# Substitutions in a nanobody against a VOC family protein

The target is a VOC family protein from Pseudomonadota, possibly a single domain of it: MRSQDGQAPRWMYYIGVEDIDAAMEKIKAGGGQVLNGPHQIPGGEYSLHARDPQGAAFGLVGPRIAQR

The starting nanobody, numbered sequentially along its chain: QVQLQESGGGLVQAGGSLRLSCAASGSSVSNLMVDWDRQAPGKQRELVATILIGDLTTYADSVKGRFTISRDNAKNTVYLQMNSLKPEDTAVYYCNAKRFDEGGGEYNYWGQGTQVTVSS

Co-folded model of the target and the binder:
């Protein structure tokens, strides 16, 4: 998506996961980068944003699993 | 460097509506994750609504169906439309933004809050 005025919409897809912390560690282990998060969102789940090894940004949403 | 300016609070009768605004400067709102929180006297701050990058929205159960968070990229503003207001919605409402950063840093920005008072 090309910006026309610096205010253009930003596309982002989100992947649901069962354990946000485990998914974050898998991203890091696979050569990706966590860009921000995990942040709590309403309803008790968490979100984060990451970049895959090829540079594409994506998001995750899922719960935090206590004492795993 | 991001600054947030809240507006739209006030006194309203139960059943009424208000729209809160969170105008941003220093960054496009398309790069921000924006929360609306509220805090009533003597209570803990409550996360009410969130709009994520890409416009996925989530809401606390207490406001689902009554409140709508939205983003207007042309005005660089995030809104909270509050309908069917109840006295229990009385609180100071804060917008809070987190910037999506390529380098993995996280920047957290706050508005000063706007009072919403719902009379019975």
């Amino acid at each position: 998506m090309r910006s026309q005025d610096g205010q253009a919409p930003r596309w982002m897809y989100y992947i649901g996961v069962e354990d946000i912390d485990a998914a974050m560690e898998k991203i890091k282990a696979g050569g990706g980068q966590v860009l921000n998060g995990p942040h709590q969102i309403p309803g008790g789940e968490y979100s984060l944003h990451a970049r895959d090894p090829q540079g594409a940004a994506f998001g995750l949403v899922g719960p935090r699993i206590a004492q795993r | 460097q991001v600054q947030l300016q809240e507006s739209g609070g006030g006194l309203v009768q139960a059943g009424g509506s208000l729209r809160l605004s969170c105008a941003a400067s220093g960054s496009s709102v398309s790069n921000l994750m924006v929360d609306w929180d509220r805090q009533a006297p003597g209570k803990q701050r409550e996360l009410v609504a969130t709009i994520l990058i890409g416009d996925l929205t989530t809401y606390a159960d207490s406001v689902k169906g009554r409140f709508t968070i939205s983003r207007d990229n042309a005005k660089n503003t995030v809104y909270l439309q509050m309908n069917s207001l109840k006295p229990e919605d009385t609180a100071v409402y804060y917008c809070n933004a987190k910037r999506f950063d390529e380098g993995g840093g996280e920047y957290n920005y706050w508005g000063q809050g706007t009072q919403v008072t719902v009379s019975s």

All structures and changes in binding here are predictions, not measurements.

## Asn31→Asp/Glu102→Asp

The predicted outcome of Asn31→Asp/Glu102→Asp is no real change in binding. In CDR1, a hydrogen bond from Asn31 to the target's Arg10 becomes a salt bridge, as suits a carboxylate beside an arginine. In CDR3, position 102 loses its backbone hydrogen bond to the target's Arg51 and only grazes Leu35. The effects may cancel, or both may be small. The starting design remains the current lead.

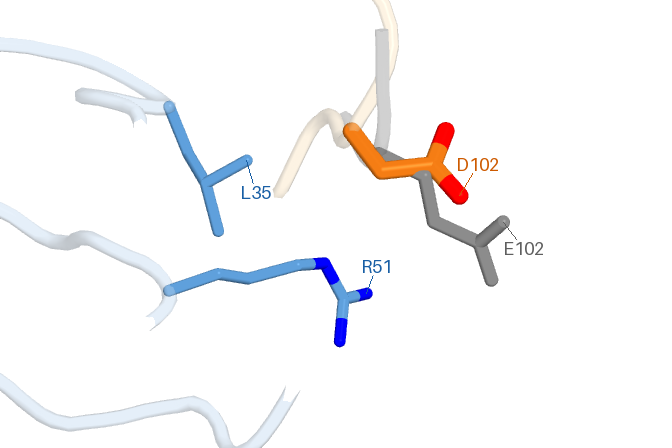
Glu102→Asp near the target's Leu35 and Arg51, with the old side chain gray, the new one orange and target residues blue. These views use one predicted model apiece and draw its polar contacts as dashes; the text follows the consensus of the predictions, so the two can differ.

## Leu56→Pro/Asp101→Phe

After Leu56→Pro/Asp101→Phe, the nanobody is predicted to hold the target far more loosely than the current lead does. Leu56 in CDR2 normally rests against the target's Tyr14, while Asp101 in CDR3 brushes Leu35 and Asn36. The variant has no reliable bound structure, so explanations are inferences: proline may bend CDR2 and sacrifice the tyrosine contact, or phenylalanine may fit poorly. Neither is kept.

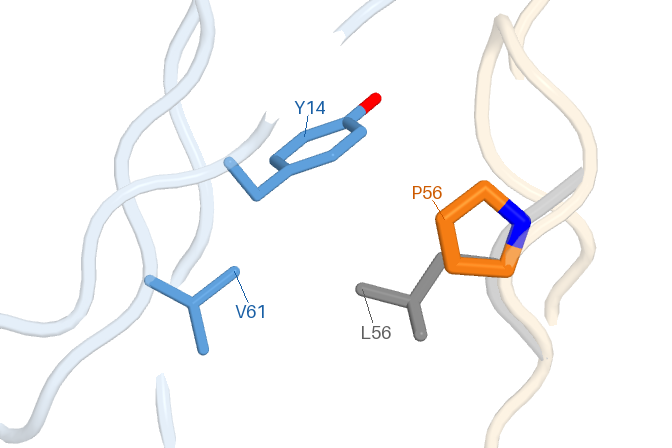
Leu56→Pro overlaid on the earlier design's pose, with the target's Tyr14 and Val61.

## Lys98→Ser/Gly104→Phe

After Lys98→Ser/Gly104→Phe, both in CDR3, predicted affinity is much lower. Lys98 lies against the target's His39, which serine is probably too short to reach. Gly104 skims the target's Gln33 and Leu35, where an aromatic ring could crowd the surface or restrict the loop. No dependable model of the complex settles which matters, and the pair is dropped.

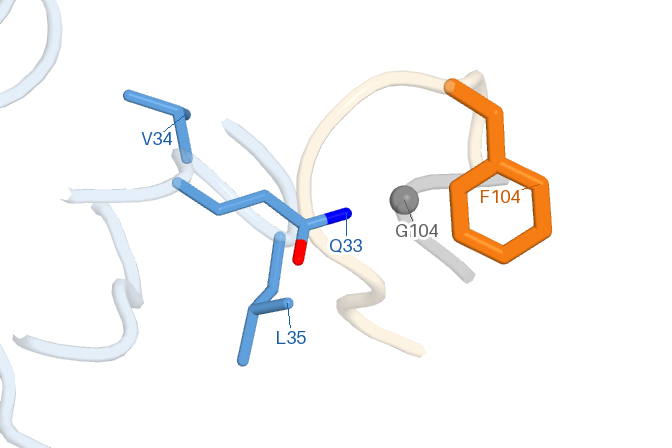
Gly104→Phe placed on the earlier design's pose, beside the target's Gln33, Val34 and Leu35.

## Thr50→Trp/Ile53→Val

Thr50→Trp/Ile53→Val brings a large predicted loss of binding. In the current lead's CDR2, Thr50 sits against the target's Pro42, while Ile53 contacts Arg10 and Met12 and hydrogen-bonds to Tyr14 through its backbone. The variant's placement is uncertain, but tryptophan may be too bulky beside the proline, and valine offers less nonpolar surface than isoleucine. The lead stands.

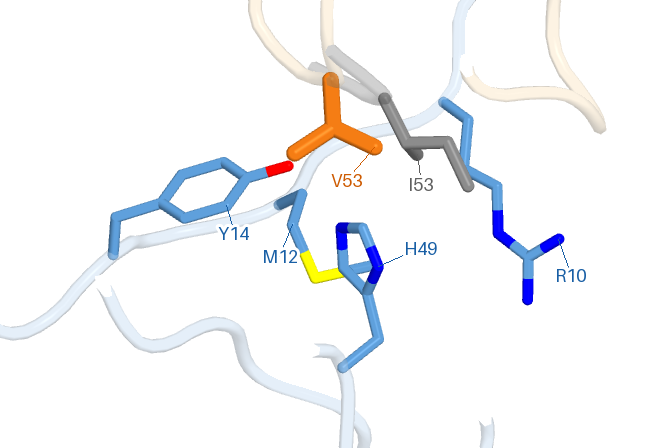
Ile53→Val superimposed on the earlier design's pose, among the target's Arg10, Met12, Tyr14 and His49.

## Phe100→Tyr/Gly104→Pro

With Phe100→Tyr/Gly104→Pro, the modelled grip is far weaker than the current lead's, and the variant is set aside. Phe100 in CDR3 nestles among the target's Arg10, Met12, Leu35 and His49, where an added hydroxyl would need both room and a hydrogen-bond partner. Proline also stiffens the loop where Gly104 passes the target's Gln33 and Leu35. Either could explain why no convincing complex emerges.

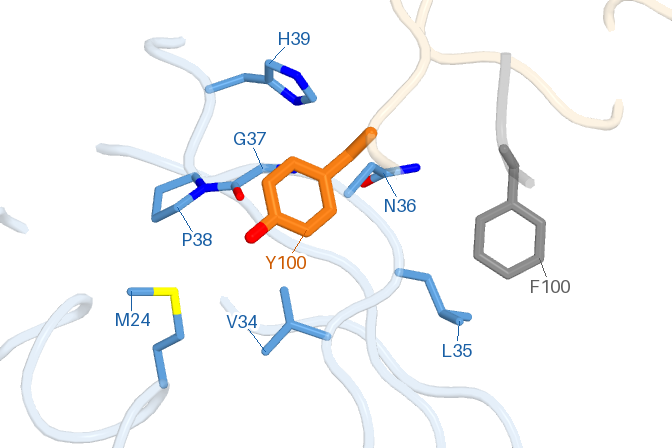
Phe100→Tyr laid onto the earlier design's pose, with the target's Met24 and the stretch from Val34 to His39.

## Gly103→Ser/Gly104→Pro

After Gly103→Ser/Gly104→Pro, affinity is expected to be much lower, with no trustworthy binding geometry. These CDR3 glycines make only glancing contact, both with the target's Gln33 and Gly104 also with Leu35. Their value may lie in the backbone, since glycine allows turns that other residues, especially proline, resist. Both glycines stay.

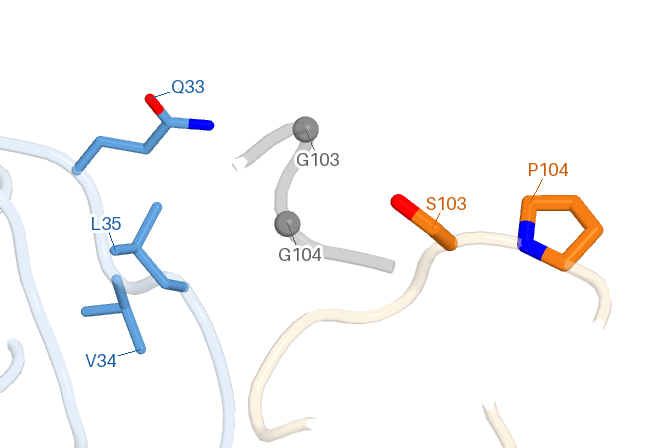
Gly103→Ser/Gly104→Pro overlaid on the earlier design's pose, near the target's Gln33, Val34 and Leu35.

## Lys98→His/Phe100→His

The computed outcome of Lys98→His/Phe100→His is a loss of binding, and neither is adopted. Histidine lacks the reach and steady positive charge of the lysine that meets the target's His39. At position 100 it keeps a ring, but a smaller, more polar one that may suit the target's Met12 and Leu35 less well. The new contacts cannot be modelled with confidence.

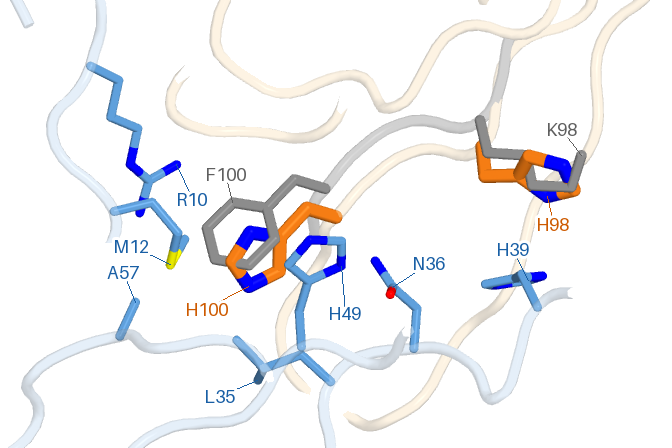
Lys98→His/Phe100→His with target residues including Arg10, Met12, Leu35, His39 and His49.

## Glu102→Asp/Glu106→Val

After Glu102→Asp/Glu106→Val, the nanobody is predicted to bind far more loosely and finds no well-defined position on the target. In the current lead, Glu102's backbone bonds to the target's Arg51, and Glu106, also in CDR3, lightly touches Gly37 and His39. Asp102 was tolerated alongside Asp31, so suspicion falls on Val106, which removes a charge and adds a branched, nonpolar side chain. The pair is discarded.

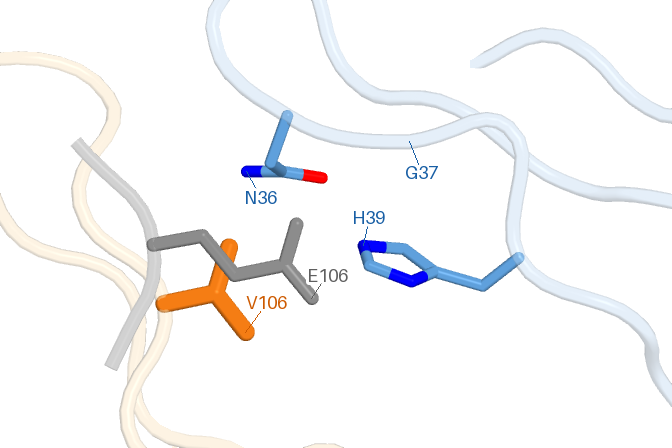
Glu106→Val beside the target's Asn36, Gly37 and His39.

## Thr50→Leu/Glu106→Gln

After Thr50→Leu/Glu106→Gln, computed affinity is much lower, so the current lead stays. Leucine, like tryptophan, may overfill the space beside the target's Pro42. Glutamine preserves glutamate's shape near the target's Gly37 and His39 but removes its charge. With no credible complex to inspect, crowding and lost charge cannot be told apart.

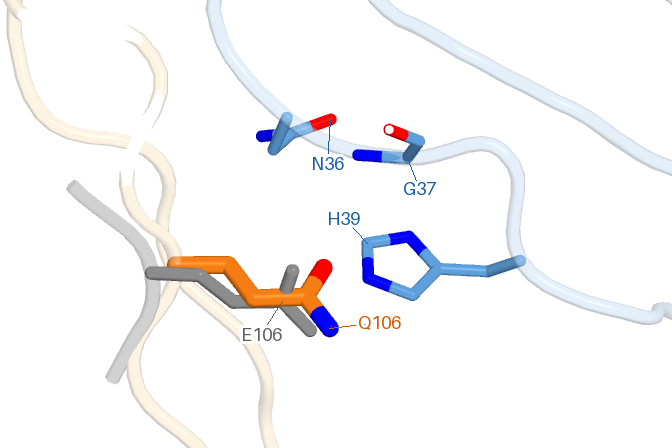
Glu106→Gln set onto the earlier design's pose, next to the target's Asn36, Gly37 and His39.

## Leu56→Gln/Lys98→Gly

Leu56→Gln/Lys98→Gly leads to a steep predicted loss of binding and is not retained. Glutamine puts a polar amide where leucine meets the ring of the target's Tyr14, and glycine removes the side chain that reaches His39. The bound arrangement is unresolved, but weakening contacts in CDR2 and CDR3 together is a plausible cause.

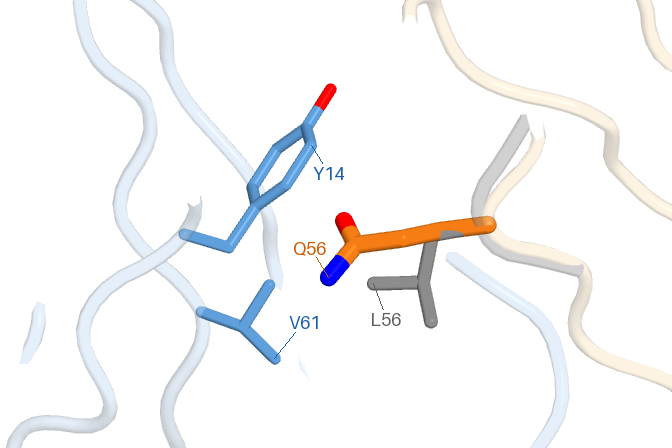
Leu56→Gln overlaid on the earlier design's pose, with the target's Tyr14 and Val61.

## Glu102→Ser/Glu106→Gly

With Glu102→Ser/Glu106→Gly, the expected hold is far looser than the current lead's, and no reliable complex forms in the modelling. Serine could in principle keep the backbone bond to the target's Arg51, but CDR3 loses negative charge there and near the target's His39. Another glycine may also make the loop too floppy. Both glutamates remain for now.

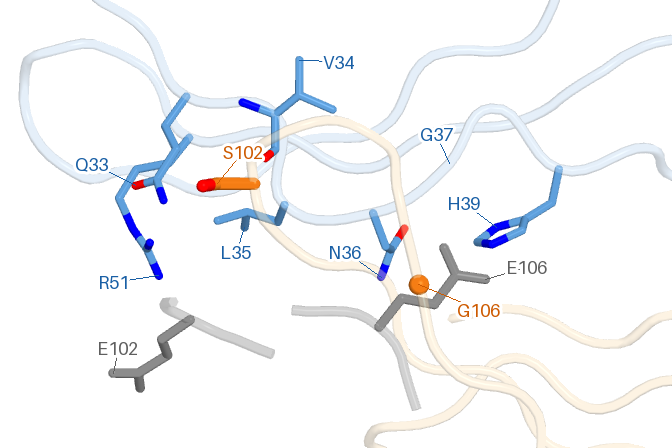
Glu102→Ser/Glu106→Gly placed on the earlier design's pose, with the target's Gln33 through Gly37, His39 and Arg51.

## Thr58→Phe/Glu102→Asp

After Thr58→Phe/Glu102→Asp, predicted affinity is much higher. Thr58 in CDR2 touches only the target's Pro42, whereas Phe58 spreads across Ile41, Pro42 and Val61, a nonpolar patch well suited to an aromatic ring. Asp102 gives up the backbone bond to the target's Arg51 and makes no lasting contact.

Covering that patch is the likelier source of the gain, although Phe58 is not tested alone. This variant becomes the current lead, carrying both substitutions forward.

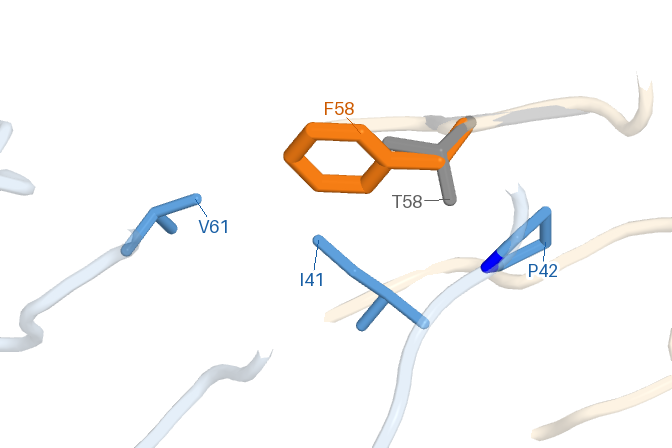
Thr58→Phe with the target's Ile41, Pro42 and Val61.

## Gly54→Gln/Phe100→Ser

The predicted outcome of Gly54→Gln/Phe100→Ser is a large loss of binding relative to the new lead. Gly54 in CDR2 just brushes the target's Arg10 and Met12, and there may be little room for glutamine. Serine removes the ring that fits among the target's Arg10, Met12, Leu35 and His49, probably leaving a gap. The variant cannot be positioned reliably and is dropped.

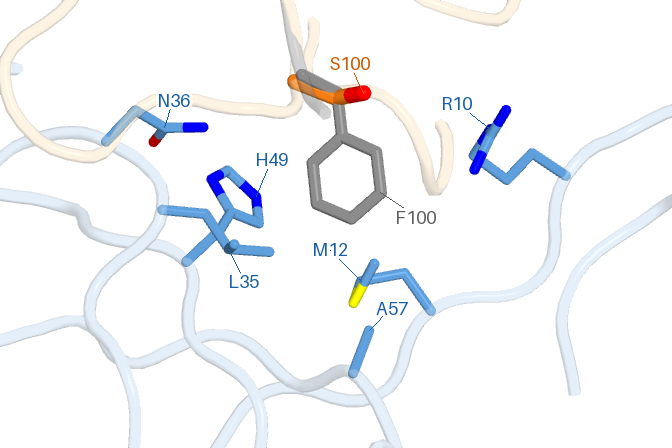
Phe100→Ser superimposed on the earlier design's pose, with target residues including Arg10, Met12, Leu35 and His49.

## Asn31→Asp/Asn108→Asp

After Asn31→Asp/Asn108→Asp, the nanobody is predicted to bind about as tightly as the current lead, which keeps its place. Asp31 again turns the hydrogen bond with the target's Arg10 into a salt bridge, while CDR3 position 108 makes no persistent contact in either form. The nanobody's Ser28 loses its hydrogen bond to the backbone of the target's Gly6. The salt bridge may add little because charged groups pay a price for shedding water.

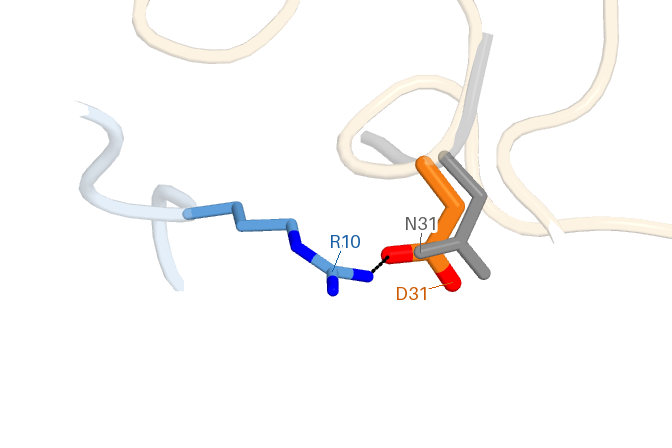
Asn31→Asp beside the target's Arg10.

## Ile53→Leu/Lys98→Arg

After Ile53→Leu/Lys98→Arg, modelled affinity is essentially the same. Leu53 keeps the contact with the target's Met12 and the backbone bond to Tyr14, but trades Arg10 for Ala8. Arg98 lies against the target's His39, as lysine does.

Elsewhere, the nanobody's Asn31 and Phe100 also leave Arg10, the former for the target's Ala8 backbone and the latter for Ala8 and Pro9, and Ser28 loses its bond to Gly6. The contacts seem to shift without net benefit, and neither substitution is taken up here.

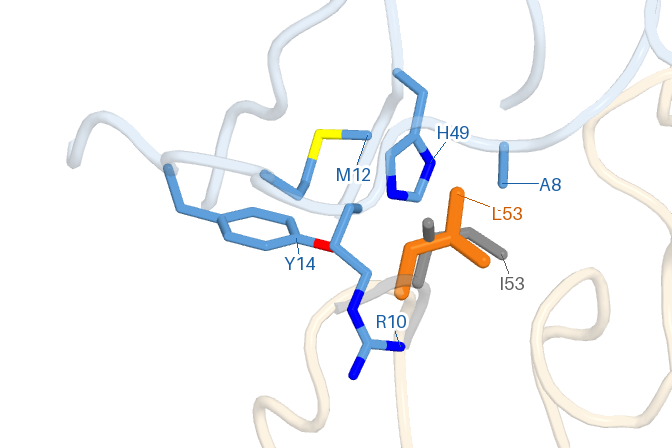
Ile53→Leu among the target's Ala8, Arg10, Met12, Tyr14 and His49.

## Leu52→Ile/Leu56→Ala

Leu52→Ile/Leu56→Ala causes a large predicted drop in binding. Both CDR2 leucines lean on the target's Tyr14, and Leu52 also meets Ser47. Isoleucine branches closer to the backbone and alanine is much shorter, so together they may leave the tyrosine poorly covered, though there is no dependable structure to check. The leucines stay.

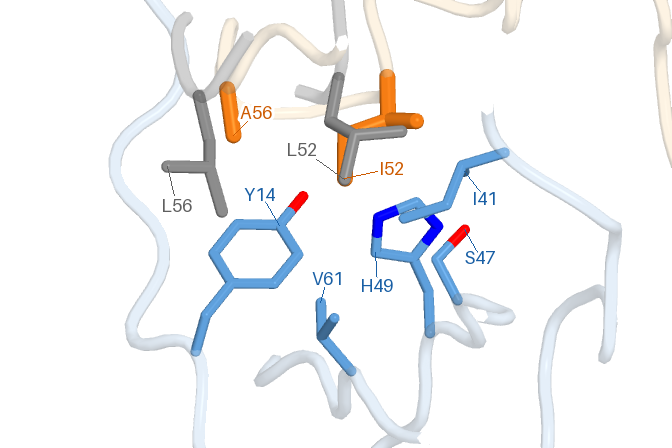
Leu52→Ile/Leu56→Ala laid onto the earlier design's pose, with the target's Tyr14, Ile41, Ser47, His49 and Val61.

## Lys98→Arg/Gly105→Asn

With Lys98→Arg/Gly105→Asn, the nanobody is predicted to hold the target more tightly than the current lead does. Arg98 maintains the contact with the target's His39, and position 105 stays out of steady contact before and after. Elsewhere in CDR3, Phe100 leaves the target's Arg10 and Met12 and picks up Asn36, while Asp102 gains a backbone hydrogen bond to Arg51.

The substituted residues' own contacts do not explain the gain, which may come from the loop settling differently. Arg98 brought no net benefit alongside Leu53, so neither substitution can take sole credit. Both are kept.

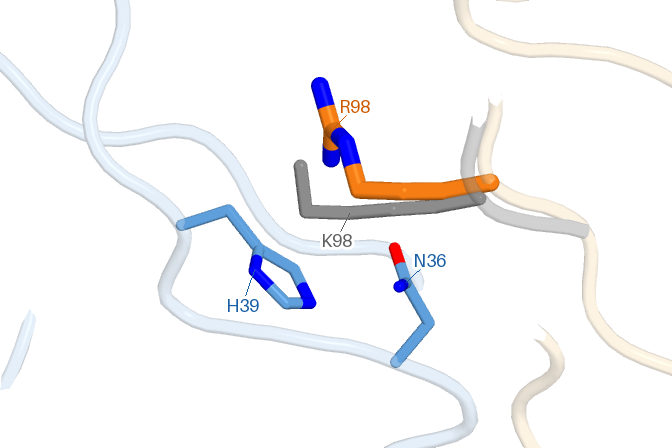
Lys98→Arg with the target's Asn36 and His39.

## The final design

The best design overall carries Thr58→Phe/Lys98→Arg/Glu102→Asp/Gly105→Asn. It is predicted to bind far better than the starting nanobody, with moderate confidence in the modelled interface.

Its sequence: QVQLQESGGGLVQAGGSLRLSCAASGSSVSNLMVDWDRQAPGKQRELVATILIGDLTFYADSVKGRFTISRDNAKNTVYLQMNSLKPEDTAVYYCNARRFDDGGNEYNYWGQGTQVTVSS

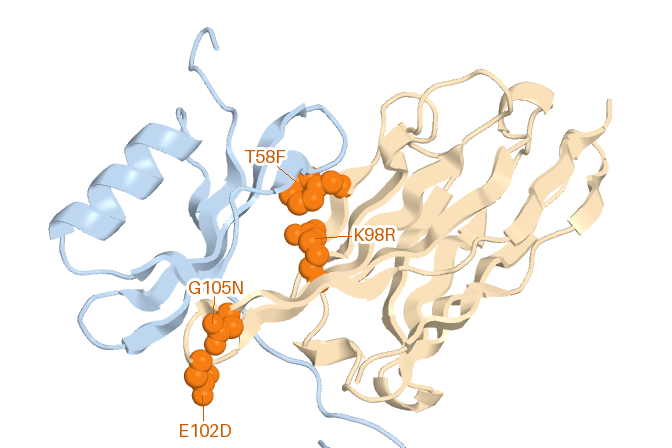
The whole final complex, with the target pale blue, the nanobody pale orange and side chains that differ from the start as orange spheres.

## What this target wants from a binder

The predictions favor nonpolar coverage of the target's Ile41, Pro42 and Val61. An aromatic ring at nanobody position 58 supplies it, supported by framework Leu47 and a compact Thr50. Leucines at 52 and 56 cover the target's Tyr14, and a branched nonpolar residue at 53, isoleucine or leucine, meets Met12 while its backbone bonds to Tyr14.

In CDR3, they favor phenylalanine at 100 against the target's Leu35, Asn36 and His49, and a long, positive side chain at 98 against His39. Glutamate suits 106, where it hydrogen-bonds to Asn36 and His39 in the final model. Position 102 accepts aspartate and bonds to the target's Arg51 through its backbone, as Gly103 does to Gln33. In CDR1, Ser30 and Asn31 hydrogen-bond to the target's Ala8 backbone and Arg10 respectively, and a salt bridge from 31 shows no predicted advantage.

The predictions argue against bulk at 50, smaller or polar residues at 56, shorter side chains at 98, replacing Phe100 or Gly104, and removing the charge at 106. Because every variant pairs its substitutions, these are patterns across variants, and no single position's effect is established.